# Mutating an antibody against ribosomal protein bS16

Our target was small ribosomal subunit protein bS16 from Candidatus Roizmanbacteria.

Target sequence: MATTLRLFKIGKKGYHTFKIVAVDRRYKADGDYIEALGAYNPNVDPVAFELKKERFEYWTNKGAIISEGLGKLLKNKDIKKKL

Starting antibody Fv, numbered sequentially along each chain: VH: EVQLQESGPSLVKPSQTLSLTCSVTGDSIDVDYWNWIRKFPGNKLEYMGYIIIFGRTAYNPSLESRISITRDTSKNQYYLQLNSVTTEDTATYFCARIPSYRRSMYWGQGTTLTVSS VL: QAVVTQESALTTSPGETVTLTCRSSTGAVTTSNYANWVQEKPDHLFTGLIGGTSNRIPGVPARFSGSLIGDKAALTITGAQTEDEAIYFCALRYSKYWVFGGGTKLTVL

Computed backbone of the complex, before any changes:
Amino acid sequence: MATTLRLFKIGKKGYHTFKIVAVDRRYKADGDYIEALGAYNPNVDPVAFELKKERFEYWTNKGAIISEGLGKLLKNKDIKKKL
Amino acid sequence: EVQLQESGPSLVKPSQTLSLTCSVTGDSIDVDYWNWIRKFPGNKLEYMGYIIIFGRTAYNPSLESRISITRDTSKNQYYLQLNSVTTEDTATYFCARIPSYRRSMYWGQGTTLTVSS
Amino acid sequence: QAVVTQESALTTSPGETVTLTCRSSTGAVTTSNYANWVQEKPDHLFTGLIGGTSNRIPGVPARFSGSLIGDKAALTITGAQTEDEAIYFCALRYSKYWVFGGGTKLTVL
Repeated sequence: MATTLRLFKIGKKGYHTFKIVAVDRRYKADGDYIEALGAYNPNVDPVAFELKKERFEYWTNKGAIISEGLGKLLKNKDIKKKL
Repeated sequence: EVQLQESGPSLVKPSQTLSLTCSVTGDSIDVDYWNWIRKFPGNKLEYMGYIIIFGRTAYNPSLESRISITRDTSKNQYYLQLNSVTTEDTATYFCARIPSYRRSMYWGQGTTLTVSS
Repeated sequence: QAVVTQESALTTSPGETVTLTCRSSTGAVTTSNYANWVQEKPDHLFTGLIGGTSNRIPGVPARFSGSLIGDKAALTITGAQTEDEAIYFCALRYSKYWVFGGGTKLTVL
């Protein structure tokens, strides 16, 4: 089990958005990923957030680690409302 | 600093349900693995199970018919219920945190519970 | 069901290096078992030492280190101290749950 669930930053200066991805531990954070699990756009109000819960749970059931950054996002009150 | 504290009765009669509470301070219980572990007389440790994000649980197969782990995120507490106890369930019960981002164990203080008539 | 095996007892002296081992009945211990080492002192005082095979938990003295040696997980105490006299448990993860070893009683004389 070398899989991590994490945020993958995309976009341009001053307008960064994120994919929520499953990656193999051996790959770099800005490299290849196994599967896209969702998206997070902090630049809009209310913030845009979506998560494929069934796919997220598939990976956590396989023992995937949730990165510290993604974990903090999931603890955010506004994000929890969207889950 | 995250702290875990077990609470509940010290004595339960056979055939009843054992119920324990873990109170957590210093962090939210939303994401990490929140576990129950017990130590029997004679130095045997048994992993019981966890609760994690979305209220998902996993249990030791040996206990699956009797165990329930639940939580109340508004109180920052999680709970153990073990049904139909016998004297063989006499143990010291621990709550334990395993962070979502690494597999390190942070232990509570432990509470001893005796099953006796 | 997996069985995790540890030495029942070891004796060492202050200043010596001692290594405790942790074996899995299912085969070689790998990093995917996330070996943990936990110290028990009197009055059920459990303190995590090592997680994820080799990661020292913050606040744990540097003399404690974790590794894989051959097909086993290992806890090495470099320069044992009298306060290190305790029972040491290893835990290995199998899928969704953990299995603990029987514990090693370390005596420091």

Every structure and binding outcome here was predicted by computation, and none was measured.

## 1. Heavy-chain I53L

We began with heavy-chain I53L, which was predicted to bind far more loosely than the starting antibody, our working design. In CDR-H2, the isoleucine had rested against target L74. Leucine merely moves a branch, yet the mutant could not be placed reliably on the target, so we had no new contacts to explain the drop.

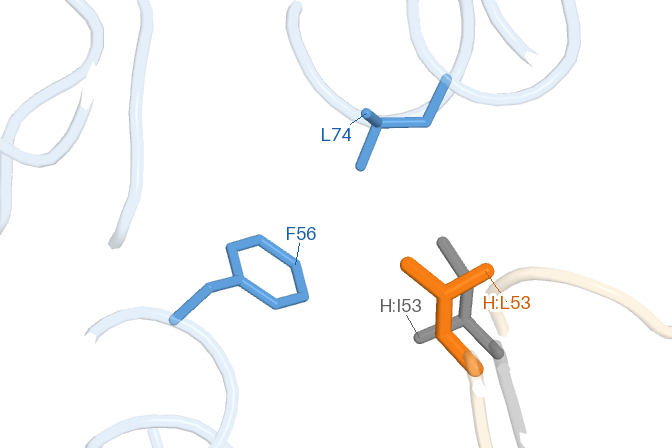
Heavy-chain I53L near target F56 and L74, with the old side chain gray, the new one orange and target residues blue. The close-ups each come from a single predicted structure, whose polar contacts are dashed; the discussion ignores those that don't recur across predictions.

## 2. Heavy-chain Y33F

For heavy-chain Y33F, predicted binding went sharply downward. This CDR-H1 tyrosine had only grazed target T60 and A64, but without its hydroxyl no trustworthy complex emerged. Perhaps that polar tip mattered more than such light contact suggested.

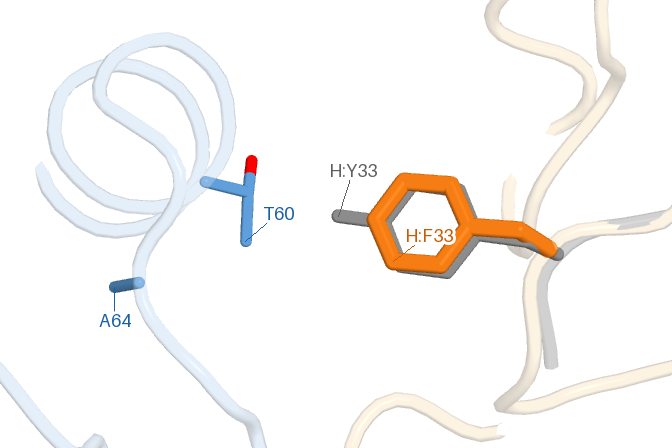
Heavy-chain Y33F, laid onto the earlier design's pose, near target T60 and A64.

## 3. Heavy-chain I53M

Predicted affinity following heavy-chain I53M fell far below that of the working design. A longer, more flexible side chain replaced the isoleucine touching target L74, and the binding position again became uncertain. Staying hydrophobic was apparently not enough.

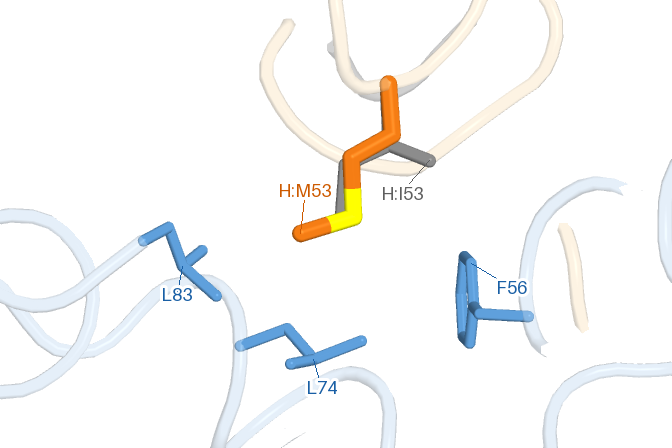
Heavy-chain I53M near target F56, L74 and L83.

## 4. Heavy-chain R56F

With heavy-chain R56F, the modelled hold on the target tightened. The CDR-H2 arginine had formed a salt bridge with target E57. Phenylalanine gave that up but lay against target K53, F56 and E57, suggesting that this helix face suited a ring able to cover both an aromatic neighbour and the carbon stems of charged residues.

Nearby, heavy-chain Y33 gained a hydrogen bond to the target A64 backbone and heavy-chain Y50 gained one to target N61, while heavy-chain S100 lost one to the target I66 backbone. We carried R56F forward.

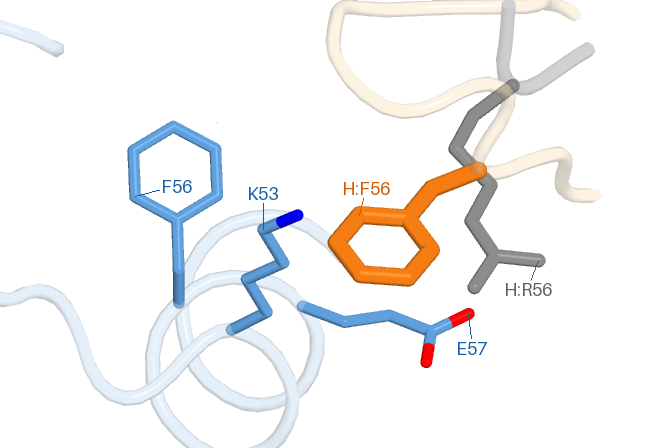
Heavy-chain R56F near target K53, F56 and E57.

## 5. Light-chain R93Q

As for light-chain R93Q, it was predicted to bind much more loosely than the updated working design. In CDR-L3, the arginine had hydrogen-bonded to the target T60 backbone and touched target G63, where a helix gives way to a loop. Glutamine yielded no dependable complex, possibly because it lacked the reach or the charge.

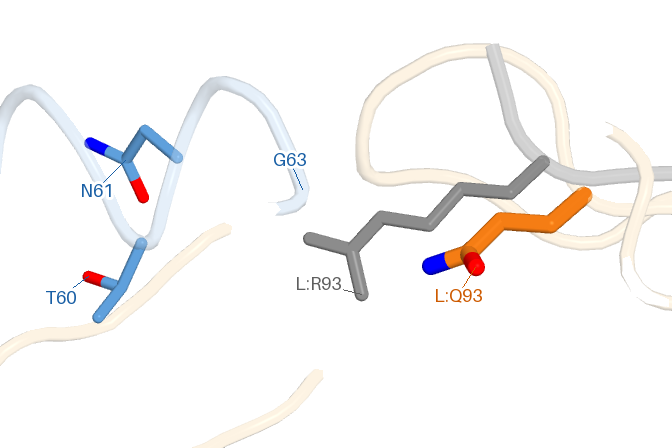
Light-chain R93Q near target T60, N61 and G63.

## 6. Heavy-chain Y50A

Heavy-chain Y50A sent predicted binding steeply downward. The CDR-H2 tyrosine had hydrogen-bonded to target N61, whereas alanine made no lasting contact. Heavy-chain F56 also lost touch with target K53, and a new salt bridge from heavy-chain D32 to target K75 did not rescue the mutant. Because ring and hydroxyl went together, we could not tell from this mutation which was missed.

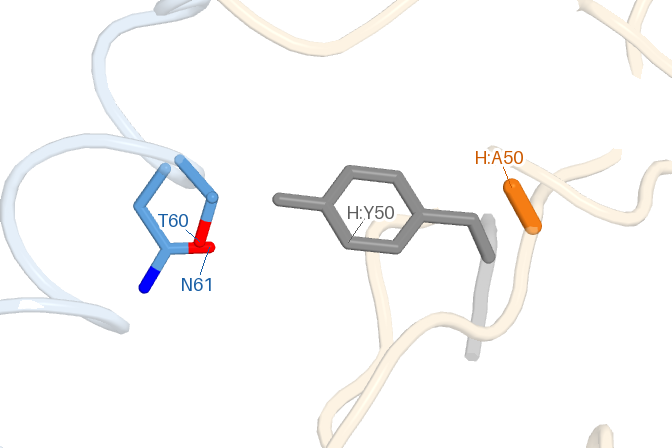
Heavy-chain Y50A near target T60 and N61.

## 7. Light-chain K96L

After light-chain K96L, computed affinity decreased relative to the working design. Leucine still touched target N61, but the lysine's backbone hydrogen bond to that residue disappeared. So did the bonds from light-chain Y34, R93 and S95 to the target backbone at G63, T60 and N61, respectively. Lysine may have helped seat CDR-L3 against the helix end.

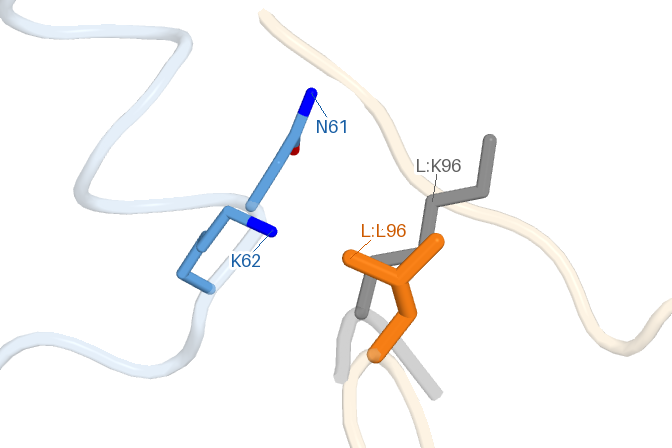
Light-chain K96L near target N61 and K62.

## 8. Heavy-chain T57E

With heavy-chain T57E, the predicted hold was essentially unchanged. The CDR-H2 threonine had brushed target E57 and N61, and glutamate brushed only E57, while heavy-chain Y33 settled against target T60. The position seemed too peripheral for like charges to matter much. We kept threonine.

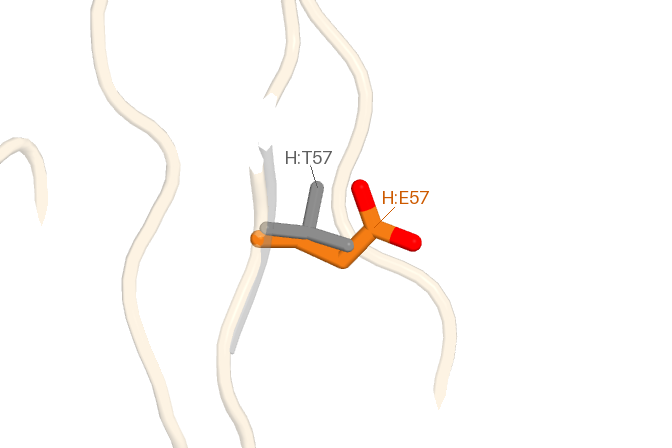
Heavy-chain T57E, with no target residue close enough to be drawn.

## 9. Heavy-chain Y50F

Next came heavy-chain Y50F, predicted to bind about as well as the working design. Phenylalanine lost the hydrogen bond to target N61 and only skimmed target T60 and N61. Light-chain Y34 and S95 lost hydrogen bonds too, while heavy-chain Y33 gained contact with target T60. Set beside the alanine mutant, this suggested that the ring's bulk mattered more than its hydroxyl. Tyrosine stayed.

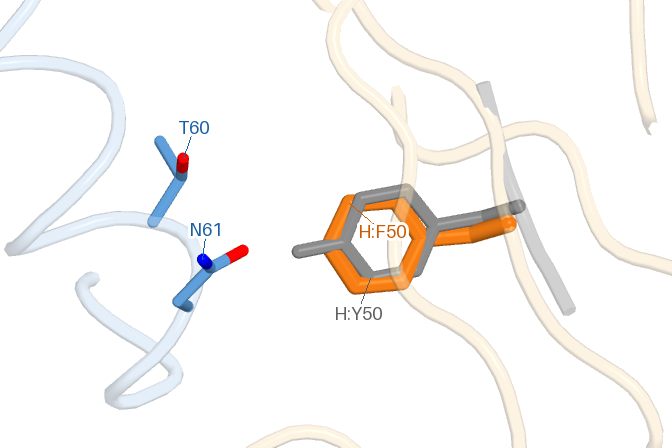
Heavy-chain Y50F near target T60 and N61.

## 10. Heavy-chain I53L

For heavy-chain I53L, now made on top of R56F, predicted binding went upward. Leucine touched target F56 and L74, just as isoleucine did in this background, and heavy-chain Y33 gained contact with target T60. That same gain had appeared in neutral mutants, so the contacts did not really explain the improvement.

Only heavy-chain R56F separated this mutant from our first one. Its ring may have positioned CDR-H2 so that leucine's shape fitted the hydrophobic patch. I53L joined the working design.

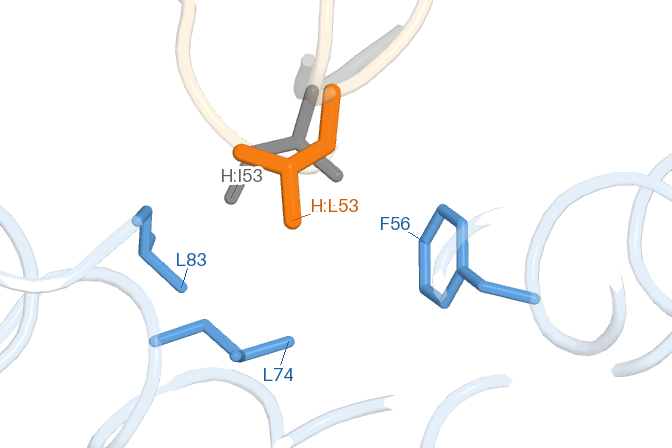
Heavy-chain I53L near target F56, L74 and L83.

## 11. Heavy-chain F54V

Against that working design, predicted affinity following heavy-chain F54V dropped sharply. The CDR-H2 phenylalanine had spanned target L51, K53, F56 and L83, bringing strand, helix and loop under one ring. With valine, the binding geometry was unresolved. It was probably too small to cover this largely nonpolar surface.

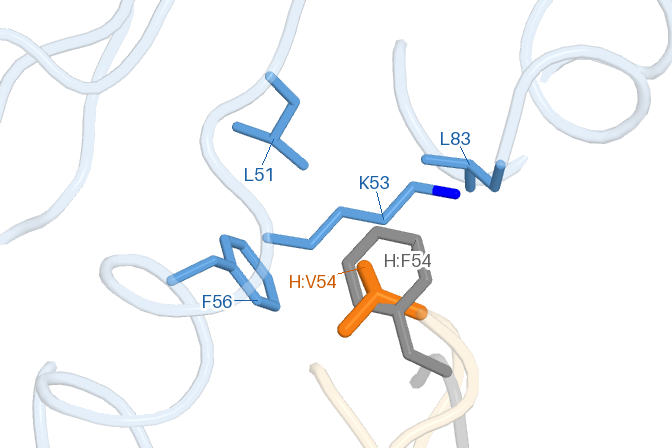
Heavy-chain F54V near target L51, K53, F56 and L83.

## 12. Heavy-chain F56W

With heavy-chain F56W, the modelled hold loosened greatly. Phenylalanine had fitted against target K53, F56 and E57, but tryptophan gave no credible placement. The larger double ring may have crowded the helix or the neighbouring antibody side chains.

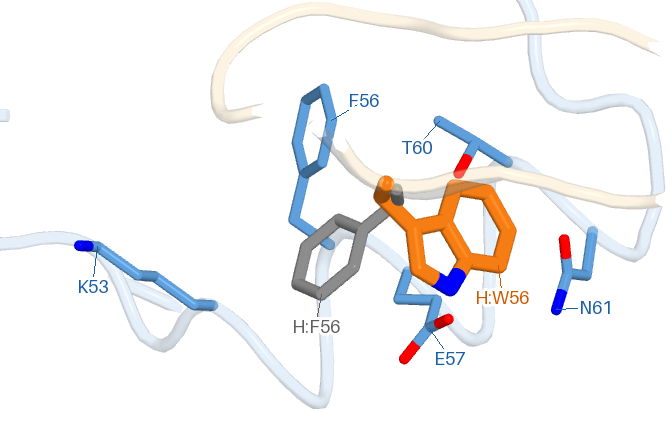
Heavy-chain F56W, laid onto the earlier design's pose, near target K53, F56, E57, T60 and N61.

## 13. Light-chain S95Q

Turning to light-chain S95Q, we found it was predicted to bind much like the working design. The CDR-L3 serine's hydrogen bond to the target N61 backbone gave way to glancing contact with target N61, K62 and G63. That bond appeared dispensable, but with nothing gained we retained serine.

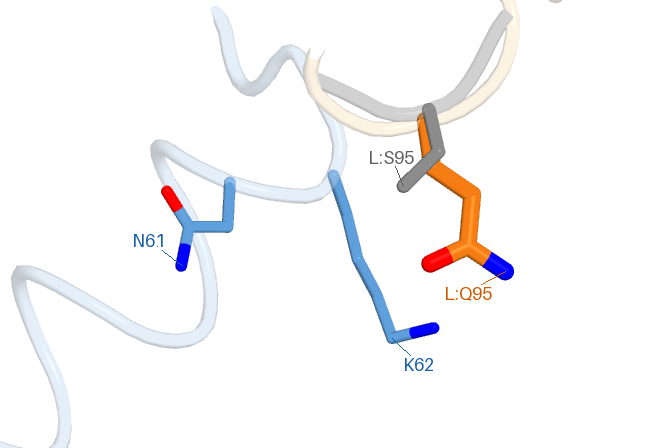
Light-chain S95Q near target N61 and K62.

## 14. Heavy-chain I98L

Heavy-chain I98L moved predicted binding strongly upward. Neither side chain at this CDR-H3 position made persistent contact with the target, so we had to look elsewhere. Heavy-chain D32 gained a salt bridge with target K75, and heavy-chain I52 met target F56. Heavy-chain Y101 traded target E68 for I65, while heavy-chain S100 let go of target I66.

Shifting the branch away from the backbone may have reshaped CDR-H3 and let the other loops sit better, though no single contact could take the credit. We carried I98L forward.

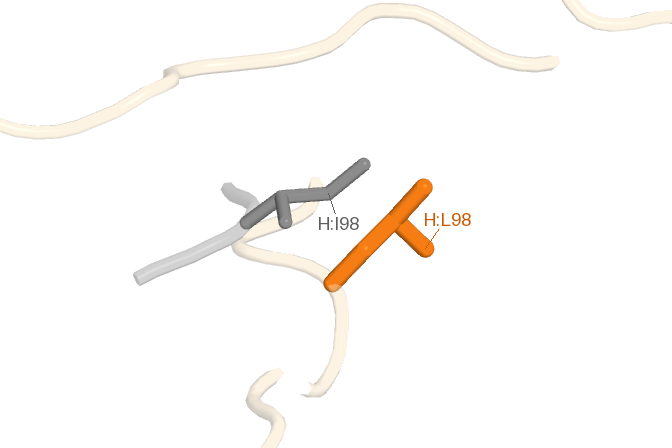
Heavy-chain I98L, with no target residue close enough to be drawn.

## 15. Light-chain R93Y

Computed affinity following light-chain R93Y was far lower than for the new working design. Tyrosine lost arginine's hydrogen bond to the target T60 backbone, bonding instead to the target G63 backbone and touching target G63 and I65. The whole antibody shifted: heavy-chain Y33 moved from target T60 to I65 and I66, and heavy-chain V31 lost target I66. The new contacts seemed to come at the cost of a better overall fit.

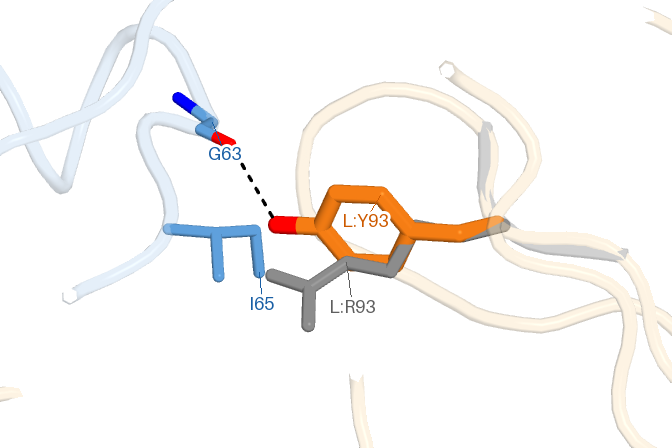
Light-chain R93Y near target G63 and I65, with the old binder laid onto the new pose.

## 16. Light-chain R93T

With light-chain R93T, the predicted hold loosened, though less severely. Threonine kept neither arginine's hydrogen bond to the target T60 backbone nor its contact with target G63. Together with glutamine and tyrosine, it suggested that polarity alone could not replace a long, positively charged donor.

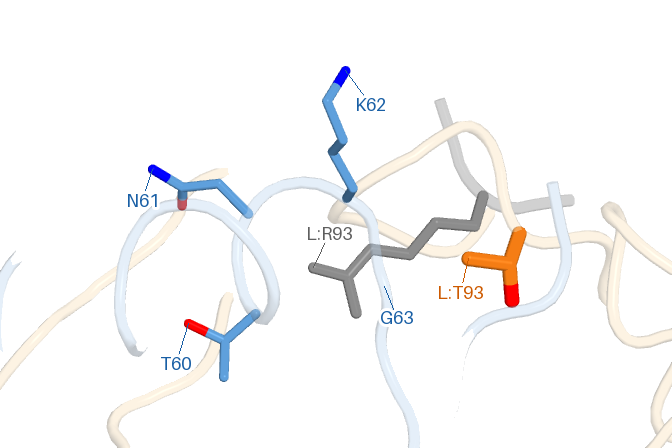
Light-chain R93T near target T60, N61, K62 and G63.

## 17. Heavy-chain F56K

As for heavy-chain F56K, it was predicted to bind far more loosely than the working design. Lysine gave up the ring's contacts with target K53 and F56 and scarcely reached target E57, despite the opposite charge. Heavy-chain I52 also lost target F56, and heavy-chain L53 lost target L74. The phenylalanine had apparently supported a whole hydrophobic cluster.

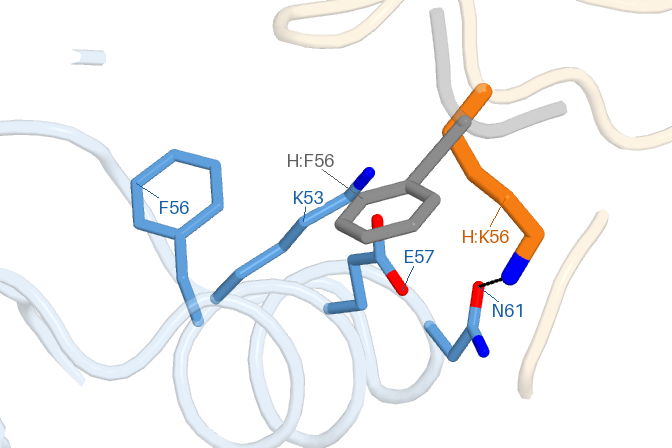
Heavy-chain F56K near target K53, F56, E57 and N61.

## What this target wants from a binder

Our best design carried heavy-chain R56F+I53L+I98L. Its interface was modelled with confidence, and it was predicted to bind far better than the start.

Final sequence: VH: EVQLQESGPSLVKPSQTLSLTCSVTGDSIDVDYWNWIRKFPGNKLEYMGYIILFGFTAYNPSLESRISITRDTSKNQYYLQLNSVTTEDTATYFCARLPSYRRSMYWGQGTTLTVSS VL: QAVVTQESALTTSPGETVTLTCRSSTGAVTTSNYANWVQEKPDHLFTGLIGGTSNRIPGVPARFSGSLIGDKAALTITGAQTEDEAIYFCALRYSKYWVFGGGTKLTVL

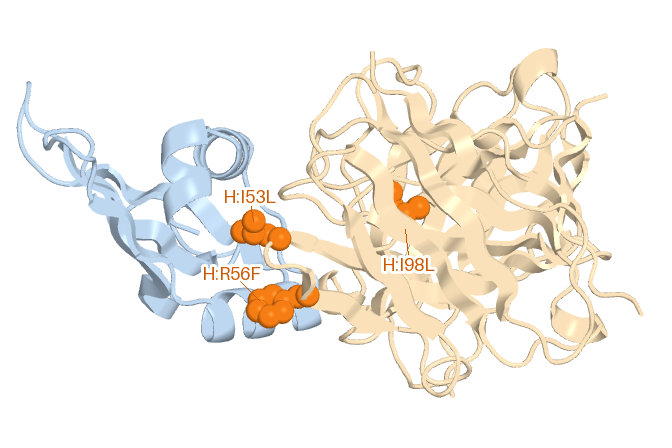
The whole final complex, with the target pale blue, the binder pale orange and side chains that differ from the start as orange spheres.

The predictions favored a closely fitted hydrophobic CDR-H2 over target F56 and the surrounding L51, K53, L74 and L83. That meant phenylalanine at heavy-chain 54 and 56, with leucine at 53 only once the ring at 56 was present. Away from direct contact, they favored leucine at heavy-chain 98.

Around the helix end, from target T60 to A64, they favored hydrogen bonds to the backbone, with tyrosine at heavy-chain 33, arginine at light-chain 93 and lysine at light-chain 96. Heavy-chain 50 needed a ring, with or without a hydroxyl. Heavy-chain D27, D30 and D32 supplied salt bridges to target K75 or K80, although we never mutated them.

Heavy-chain 57 and light-chain 95 tolerated the changes we tried. The predictions argued against shrinking heavy-chain 50 or 54, putting a larger ring or a positive charge at heavy-chain 56, and replacing light-chain R93, even with a residue that made new contacts.